# Designing a minibinder for a PUA-like domain protein

The target was the rRNA small subunit methyltransferase F RNA-binding PUA-like domain-containing protein from a Nitrospirota bacterium.

Target sequence: MLRQADPHIVLNYLSERFEIPPEPFKGYIFFETGRSIWMITSTTADPIVIKSIKMKRIEFPGIRILRKVGRHLKPTTYALQLFGHQASKHTVELSRQELTELLERGFIERANPSWQDGYIIAFYKGTVLGCLLYRGGRLKHQFPRGRTVALVKSGLY

Starting binder: DRRRIRLRLQYREAYIALKNNGLVSDSQEEEFKEVAKEFLDGPDFGGDPDDPGETFIFKMQERAREQ

A model of the two together, with the target as the first chain:
């Protein structure tokens, strides 16, 4: 069931974990489902569109920004593609060698004394790839099976 | 169908967000329409089935870099 969410749930997590400022989220409304938090521009969420969603004439077209994983929040790749350039904490720039190893093995050995366990935003050639799970000196990915194809088709990799 | 309408609106939401964050320019609206049509009408390009827009974003960012 779709319910409007308190924006501070999203903004506090993103600012505390990644130091992403709140200004880029001006003009968005947030909604919550059992496993996800979504956002949509106020211009798209006009009364006619909201009524059509409630009457089940259209599916909710918001962007999933966070997933609820147990008691923790996980940013979606989609959210990080849109806002991850604003981050100044818990980020990593991967070399080509590191990206190759990550995609082949599922993880790389990489540590930073300033990192806390949890999600790290991964960049390659300045482009957001998504997030990686940092724990115990390793960065692991949970990328969908089509991610490599998408990177090749985009010309990035 | 209802899924196609949702996806079209989601791609538009993604384009608006890219534009608002300076990741694409206003002059790329026609390119957005072309890419969105390709994704709505073409084969599945992979990605997260729960968040199908991520490959669309990679493609839009490629187009932005070429400008």
């Amino acid at each position: 069931m779709l319910r409007q969410a308190d924006p501070h749930i999203v903004l506090n997590y993103l600012s505390e974990r990644f130091e992403i400022p709140p200004e880029p989220f001006k003009g968005y409304i947030f909604f919550e489902t059992g496993r996800s938090i979504w956002m949509i521009t106020s211009t798209t969420a006009d009364p006619i569109v909201i009524k059509s969603i409630k009457m089940k004439r259209i599916e909710f077209p918001g962007i999933r920004i966070l997933r609820k994983v147990g008691r923790h929040l996980k940013p979606t790749t989609y959210a990080l593609q849109l806002f991850g350039h604003q981050a100044s904490k818990h980020t990593v720039e991967l070399s080509r060698q590191e990206l190759t190893e990550l995609l082949e093995r599922g993880f790389i050995e990489r540590a930073n004394p300033s990192w806390q366990d949890g999600y790290i935003i991964a960049f390659y050639k300045g482009t957001v790839l998504g997030c990686l799970l940092y724990r115990g000196g390793r960065l692991k990915h949970q990328f969908p099976r089509g991610r490599t194809v998408a990177l090749v088709k985009s010309g990035l990799y | 169908d209802r899924r196609r309408i949702r996806l079209r609106l989601q791609y538009r939401e993604a384009y608006i967000a890219l534009k608002n964050n300076g990741l694409v320019s206003d002059s790329q609206e026609e390119e957005f329409k072309e890419v969105a049509k390709e994704f709505l009408d073409g084969p599945d390009f992979g990605g997260d089935p729960d968040d199908p827009g991520e490959t669309f974003i990679f493609k839009m960012q490629e187009r932005a870099r070429e400008q």

All structures and changes in binding described here were computed, and none was measured.

## Round 1: R3->N and N21->I

With R3->N and N21->I in its first helix, the binder was predicted to bind more weakly. Position 3 only grazed target E59 with either side chain, while position 21 shifted from target F83 to L82. The effects could not be separated, and the starting design remained the baseline.

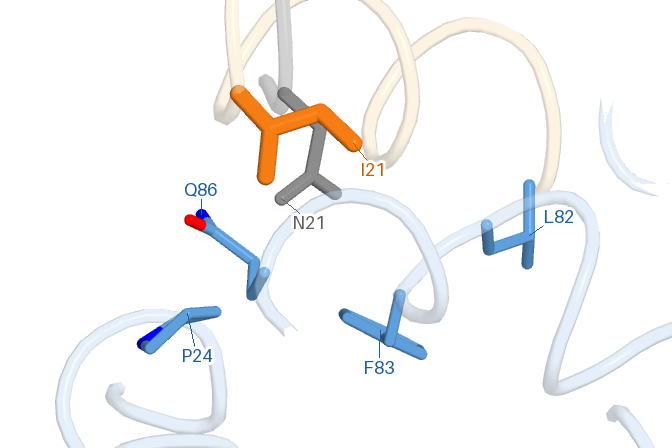
N21->I near target L82 and F83, with the old side chain gray, the new one orange and target residues blue. These views use one predicted model apiece and draw its polar contacts as dashes; some don't hold up in repeat predictions, and the text doesn't count them.

## Round 2: R2->K and E54->Q

R2->K with E54->Q left predicted affinity about the same, and neither was kept. Lysine preserved the hydrogen bond to the target's K56 backbone. In the third helix, Q54 traded a salt bridge with target R147 for a hydrogen bond and lost contact with T77 and Q81. The neutral amide may have been an adequate substitute.

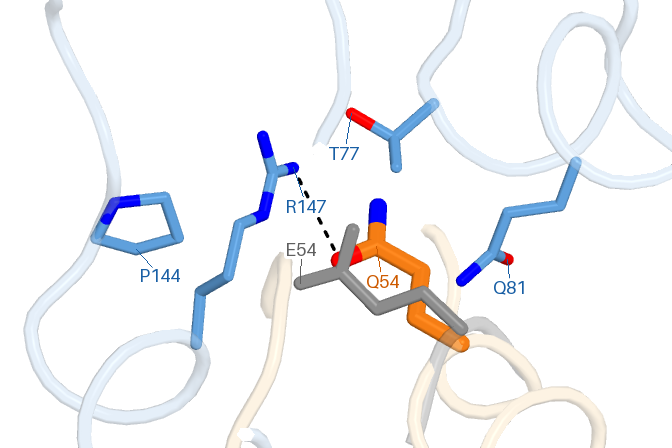
E54->Q with target T77, Q81 and R147.

## Round 3: F58->A

The calculation was essentially indifferent to F58->A, which was not adopted. The ring had rested against target L129, R147 and L151, whereas alanine only brushed Q81. Despite its contacts, the ring apparently contributed little in this design.

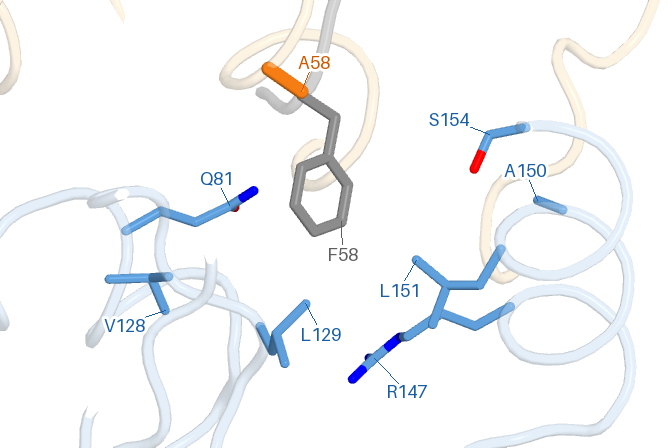
F58->A near target Q81, L129, R147 and L151.

## Round 4: L18->V and K59->M

L18->V together with K59->M was strongly disfavored by the calculation and was discarded. L18 had lain against target L82, and K59 had scarcely reached target K153. The variant could not be placed reliably. Valine is shorter and less suited to helices than leucine, but neither replacement was tested alone.

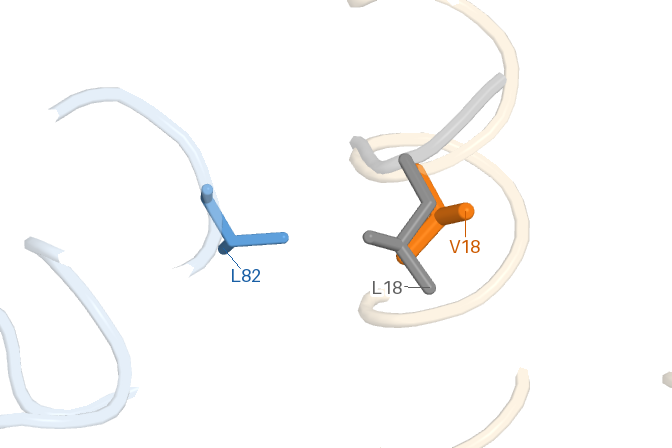
L18->V beside target L82.

## Round 5: A14->I

Predicted affinity rose with A14->I, which entered the baseline. Alanine in the first helix had touched only target Y78, and isoleucine reached I63 as well. The larger hydrocarbon side chain probably filled spare room over this nonpolar patch.

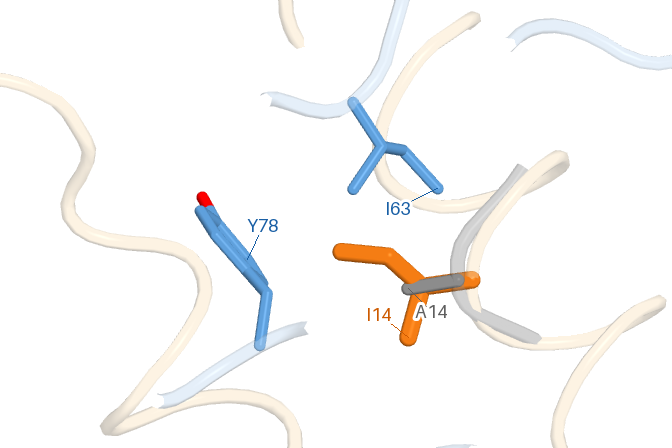
A14->I with target I63 and Y78.

## Round 6: N20->R

N20->R made little difference to predicted binding, so the baseline stood. Asparagine had no persistent partner, while arginine hydrogen-bonded to the target's K26 backbone and lay against Y28. The cost of ordering a long, flexible side chain may have offset these contacts.

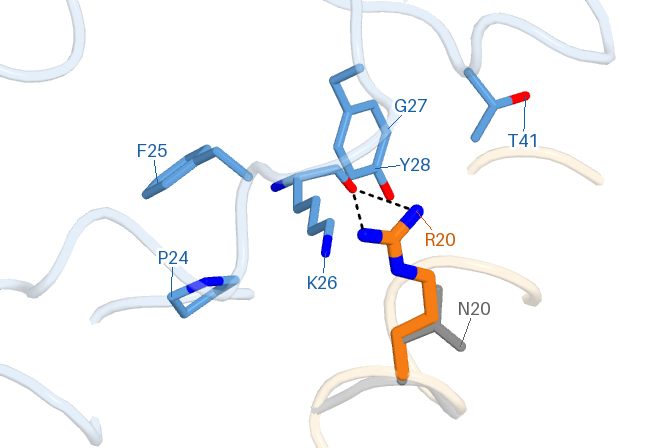
N20->R near target K26 and Y28.

## Round 7: E13->Y

Predicted affinity fell sharply with E13->Y, which was rejected. Glutamate had contacted target I40 and hydrogen-bonded to the T41 backbone and the side chains of T41 and T44. No dependable binding arrangement emerged with tyrosine, whose bulky ring probably could not replace a carboxylate among these polar groups.

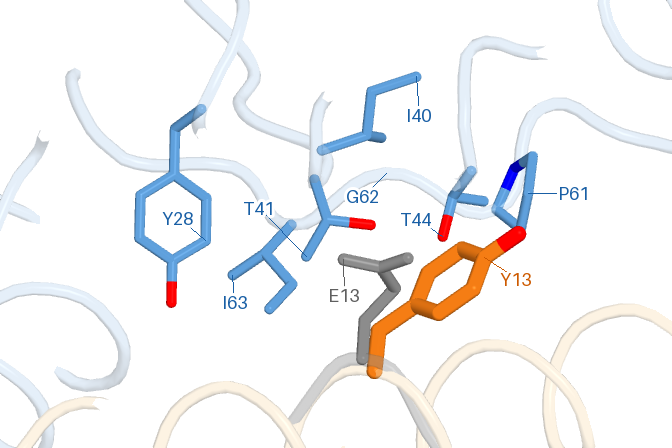
E13->Y among target I40, T41 and T44.

## Round 8: T55->A and F58->Y

T55->A with F58->Y was computed to be roughly neutral and was not retained. Position 55 went from no lasting contact to a marginal one with target A150. Y58 kept the ring's contacts with target R147 and L151, reached T127 and hydrogen-bonded to the L129 backbone. As in round 3, altered contacts here had little net effect.

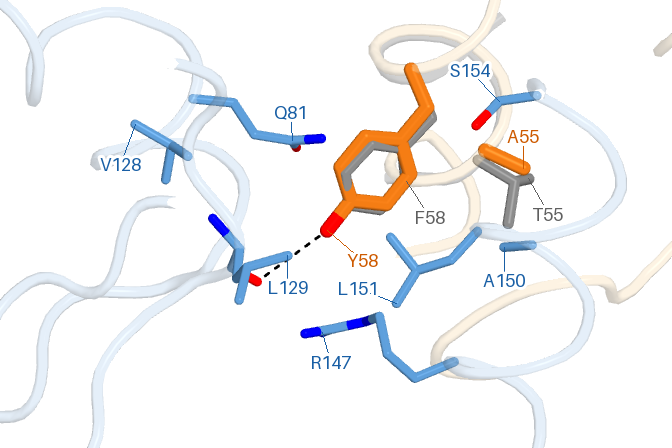
T55->A and F58->Y near target L129, R147, A150 and L151.

## Round 9: A17->I and L23->Q

The variant carrying A17->I and L23->Q was predicted to bind much more tightly and became the baseline. A17 had touched only target L82, whereas isoleucine also reached Y28, M39, T41 and F83. In the following loop, Q23 gave up leucine's contact with L82, hydrogen-bonded to the target's Q81 backbone and leaned on H85. Binder N21 also gained a hydrogen bond to the L82 backbone. Better nonpolar filling and new polar contacts may both have helped.

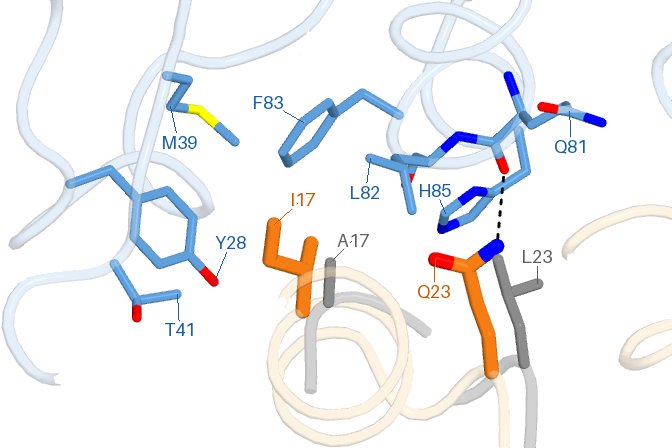
A17->I and L23->Q with target Y28, M39, Q81, L82, F83 and H85.

## Round 10: Q23->I and I57->L

Q23->I combined with I57->L was computed to be highly unfavorable, and both were dropped. L57 kept isoleucine's contacts with target Y78, Q81 and L82. I23 lost the Q81 backbone hydrogen bond and the H85 contact, making it the likelier cause, although it was not isolated.

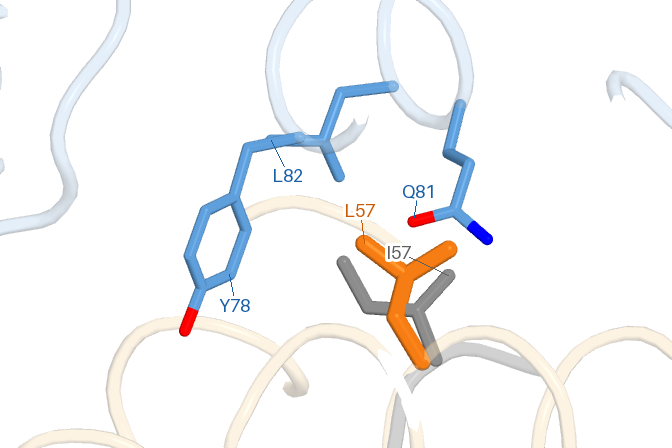
I57->L against target Y78, Q81 and L82.

## Round 11: R6->Y and N20->R

The calculation favored R6->Y with N20->R, and both joined the baseline. Y6 covered target E59, F60 and P61 as arginine had, without the E59 salt bridge. R20 replaced a hydrogen bond to target Y28 with packing against it, and hydrogen-bonded to the K26 and G27 backbone. Round 6 hinted that tyrosine mattered more, perhaps by seating a flat ring on this loop, but that test used an earlier baseline.

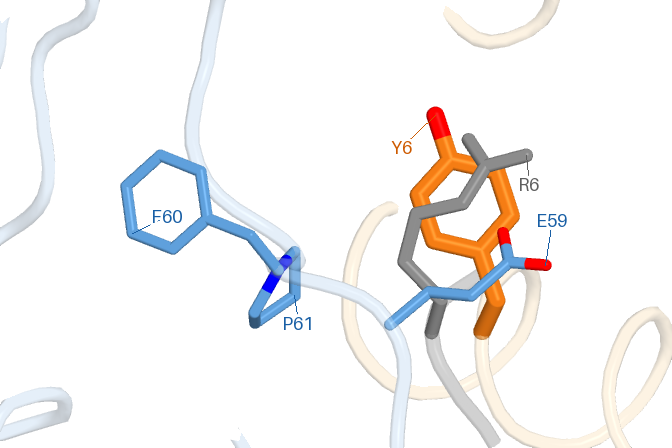
R6->Y over target E59, F60 and P61.

## Round 12: N21->L

With N21->L the binder was predicted to bind far more weakly, so asparagine stayed. Leucine touched target L82 and F83 but could not hydrogen-bond to the L82 backbone, and binder Q23 lost its bond to target Q81. Together with round 1, this suggested that the position suits an amide better than a hydrocarbon.

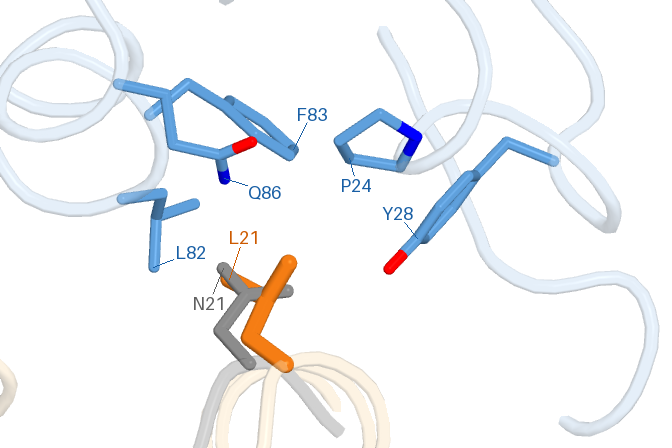
N21->L beside target L82 and F83.

## Round 13: G53->M and F58->E

Predicted affinity dropped steeply with G53->M and F58->E, and the baseline was unchanged. M53 pressed against target Y78 in place of glycine's backbone hydrogen bond, and binder Q10 also lost its bond to Y78. E58 formed a salt bridge with target R147 but left L129, L151 and L156. Either replacement could have been responsible.

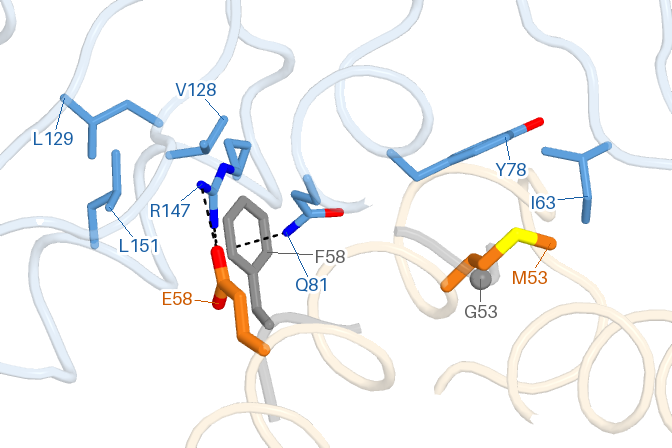
G53->M and F58->E near target Y78, L129, R147 and L151.

## Round 14: Y6->R and F58->E

Y6->R paired with F58->E was heavily disfavored by the calculation and was set aside. R6 regained the salt bridge with target E59 but lost P61. E58 bonded to target Q81 and R147, again abandoning the leucines. Since alanine had been tolerated at position 58, a charge beside nonpolar residues seemed a likelier problem than the missing ring, though losing Y6 may also have contributed.

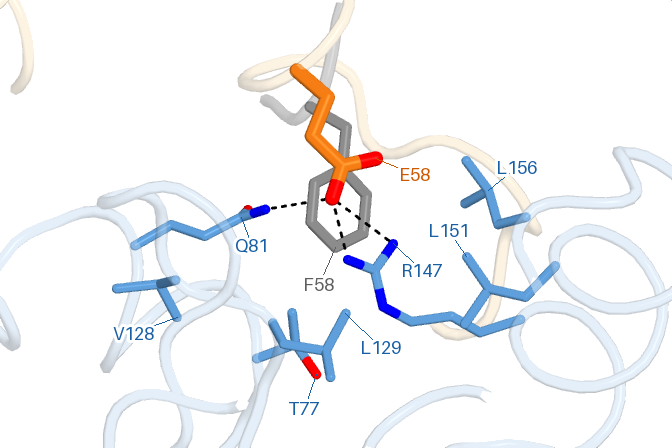
F58->E near target Q81, L129, R147, L151 and L156.

## Round 15: R65->D

R65->D, near the binder's C-terminus, was computed to be very unfavorable and was not kept. Arginine had sat near the similarly charged target K125, and aspartate found no stable partner. Binder D44 and G47 lost backbone hydrogen bonds to target K153 and G146. The local contacts did not explain the result, since removing a repulsion would ordinarily help.

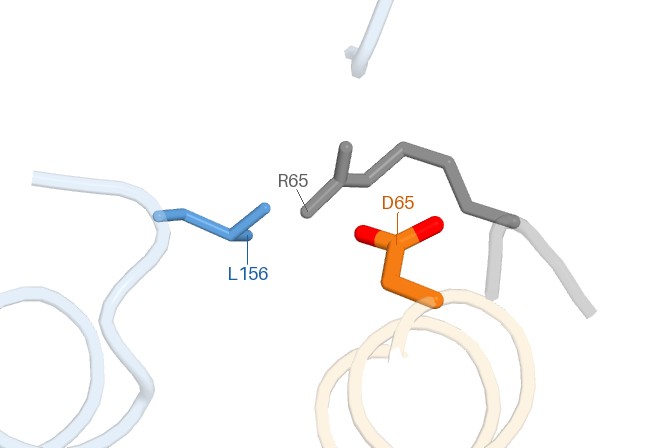
R65->D near target L156, with the old binder overlaid on the new pose.

## Round 16: G47->D and G53->M

Much weaker binding was predicted for G47->D with G53->M, and neither was carried forward. In the binder's loop, D47 lost glycine's backbone hydrogen bond to target G146 and gained nothing lasting. M53 again replaced a hydrogen bond to target Y78 with side-chain contact. Both glycines may have allowed a close approach that larger residues hindered.

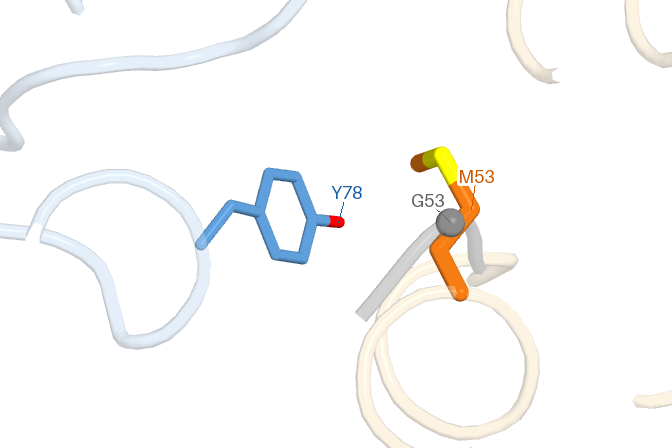
G53->M beside target Y78.

## Round 17: G53->M

G53->M alone caused a large fall in predicted affinity and was rejected. Methionine touched target Y78, but the hydrogen bonds to Y78 from position 53 and binder Q10 both disappeared. The side chain probably crowded this site at the start of the third helix. This replacement could by itself account for the direction of rounds 13 and 16.

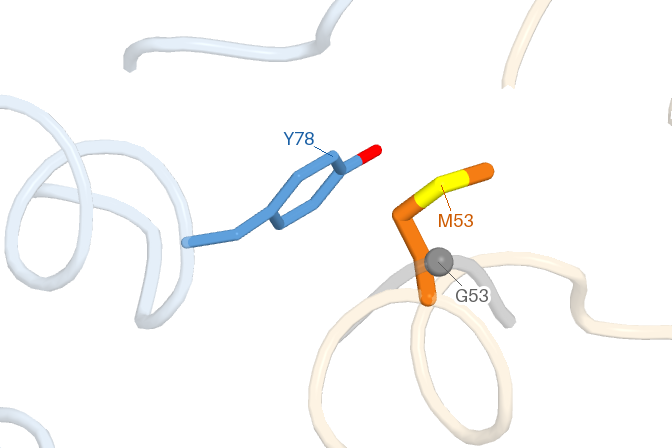
G53->M with target Y78.

## Round 18: R2->P and G53->M

The calculation strongly disfavored R2->P with G53->M, leaving the baseline in place. Proline lost arginine's hydrogen bond to the target's K56 backbone and only skimmed R57. M53 disrupted the bonds to target Y78 as before, so no separate penalty could be assigned to proline.

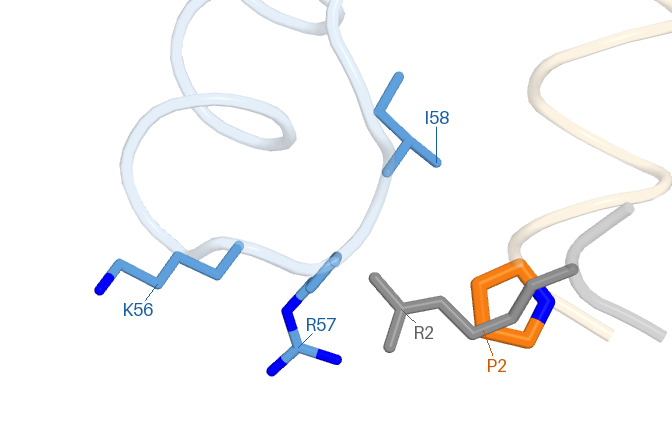
R2->P near target K56, R57 and I58.

## Round 19: S25->L

S25->L was predicted to bind far more weakly and was not adopted. This loop serine had no regular contact with the target, yet the variant could not be positioned with confidence. The interface offered no explanation, though serine may have helped shape the binder's own loop.

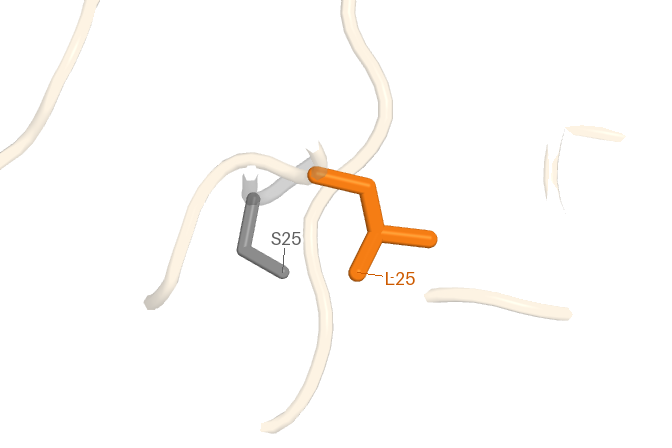
S25->L, with the variant overlaid on the earlier pose and no target residue close enough to be drawn.

## Final design

The best design came from round 11 and carried R6->Y, A14->I, A17->I, N20->R and L23->Q. It was predicted to bind much more tightly than the starting binder, with a confidently modelled interface.

Final binder: DRRRIYLRLQYREIYIILKRNGQVSDSQEEEFKEVAKEFLDGPDFGGDPDDPGETFIFKMQERAREQ

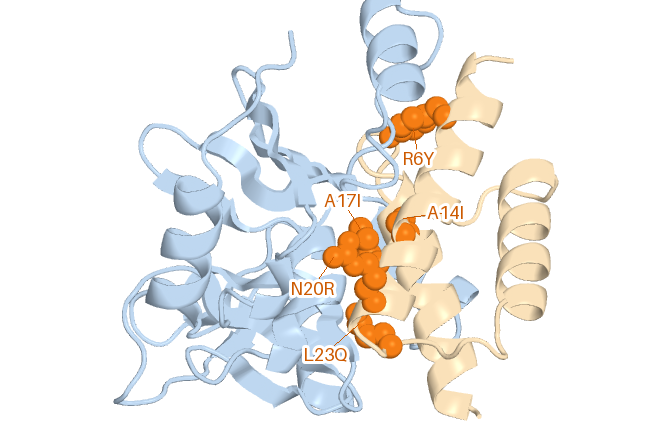
The final complex, with the target pale blue, the binder pale orange and side chains differing from the start as orange spheres.

## What the predictions favored

The predictions favored branched nonpolar side chains on the first helix, with I14 against target I63 and I17 against Y28 and L82. Around them, they favored well-placed polar groups: E13 for target T41 and T44, and the amides N21 and Q23 for the L82 and Q81 backbone. Y6 over target E59 to P61 and R20 beside K26 to Y28 were favored together. Like I17 and Q23, they were supported only as a pair.

Position 53 appeared to need glycine, leaving room for hydrogen bonds to target Y78. Position 58 tolerated alanine or tyrosine in earlier baselines, but both variants with glutamate there were disfavored. The predictions also argued against tyrosine at 13, hydrocarbon side chains at 21, leucine at 25 and aspartate at 65, the last two for reasons the contacts did not reveal.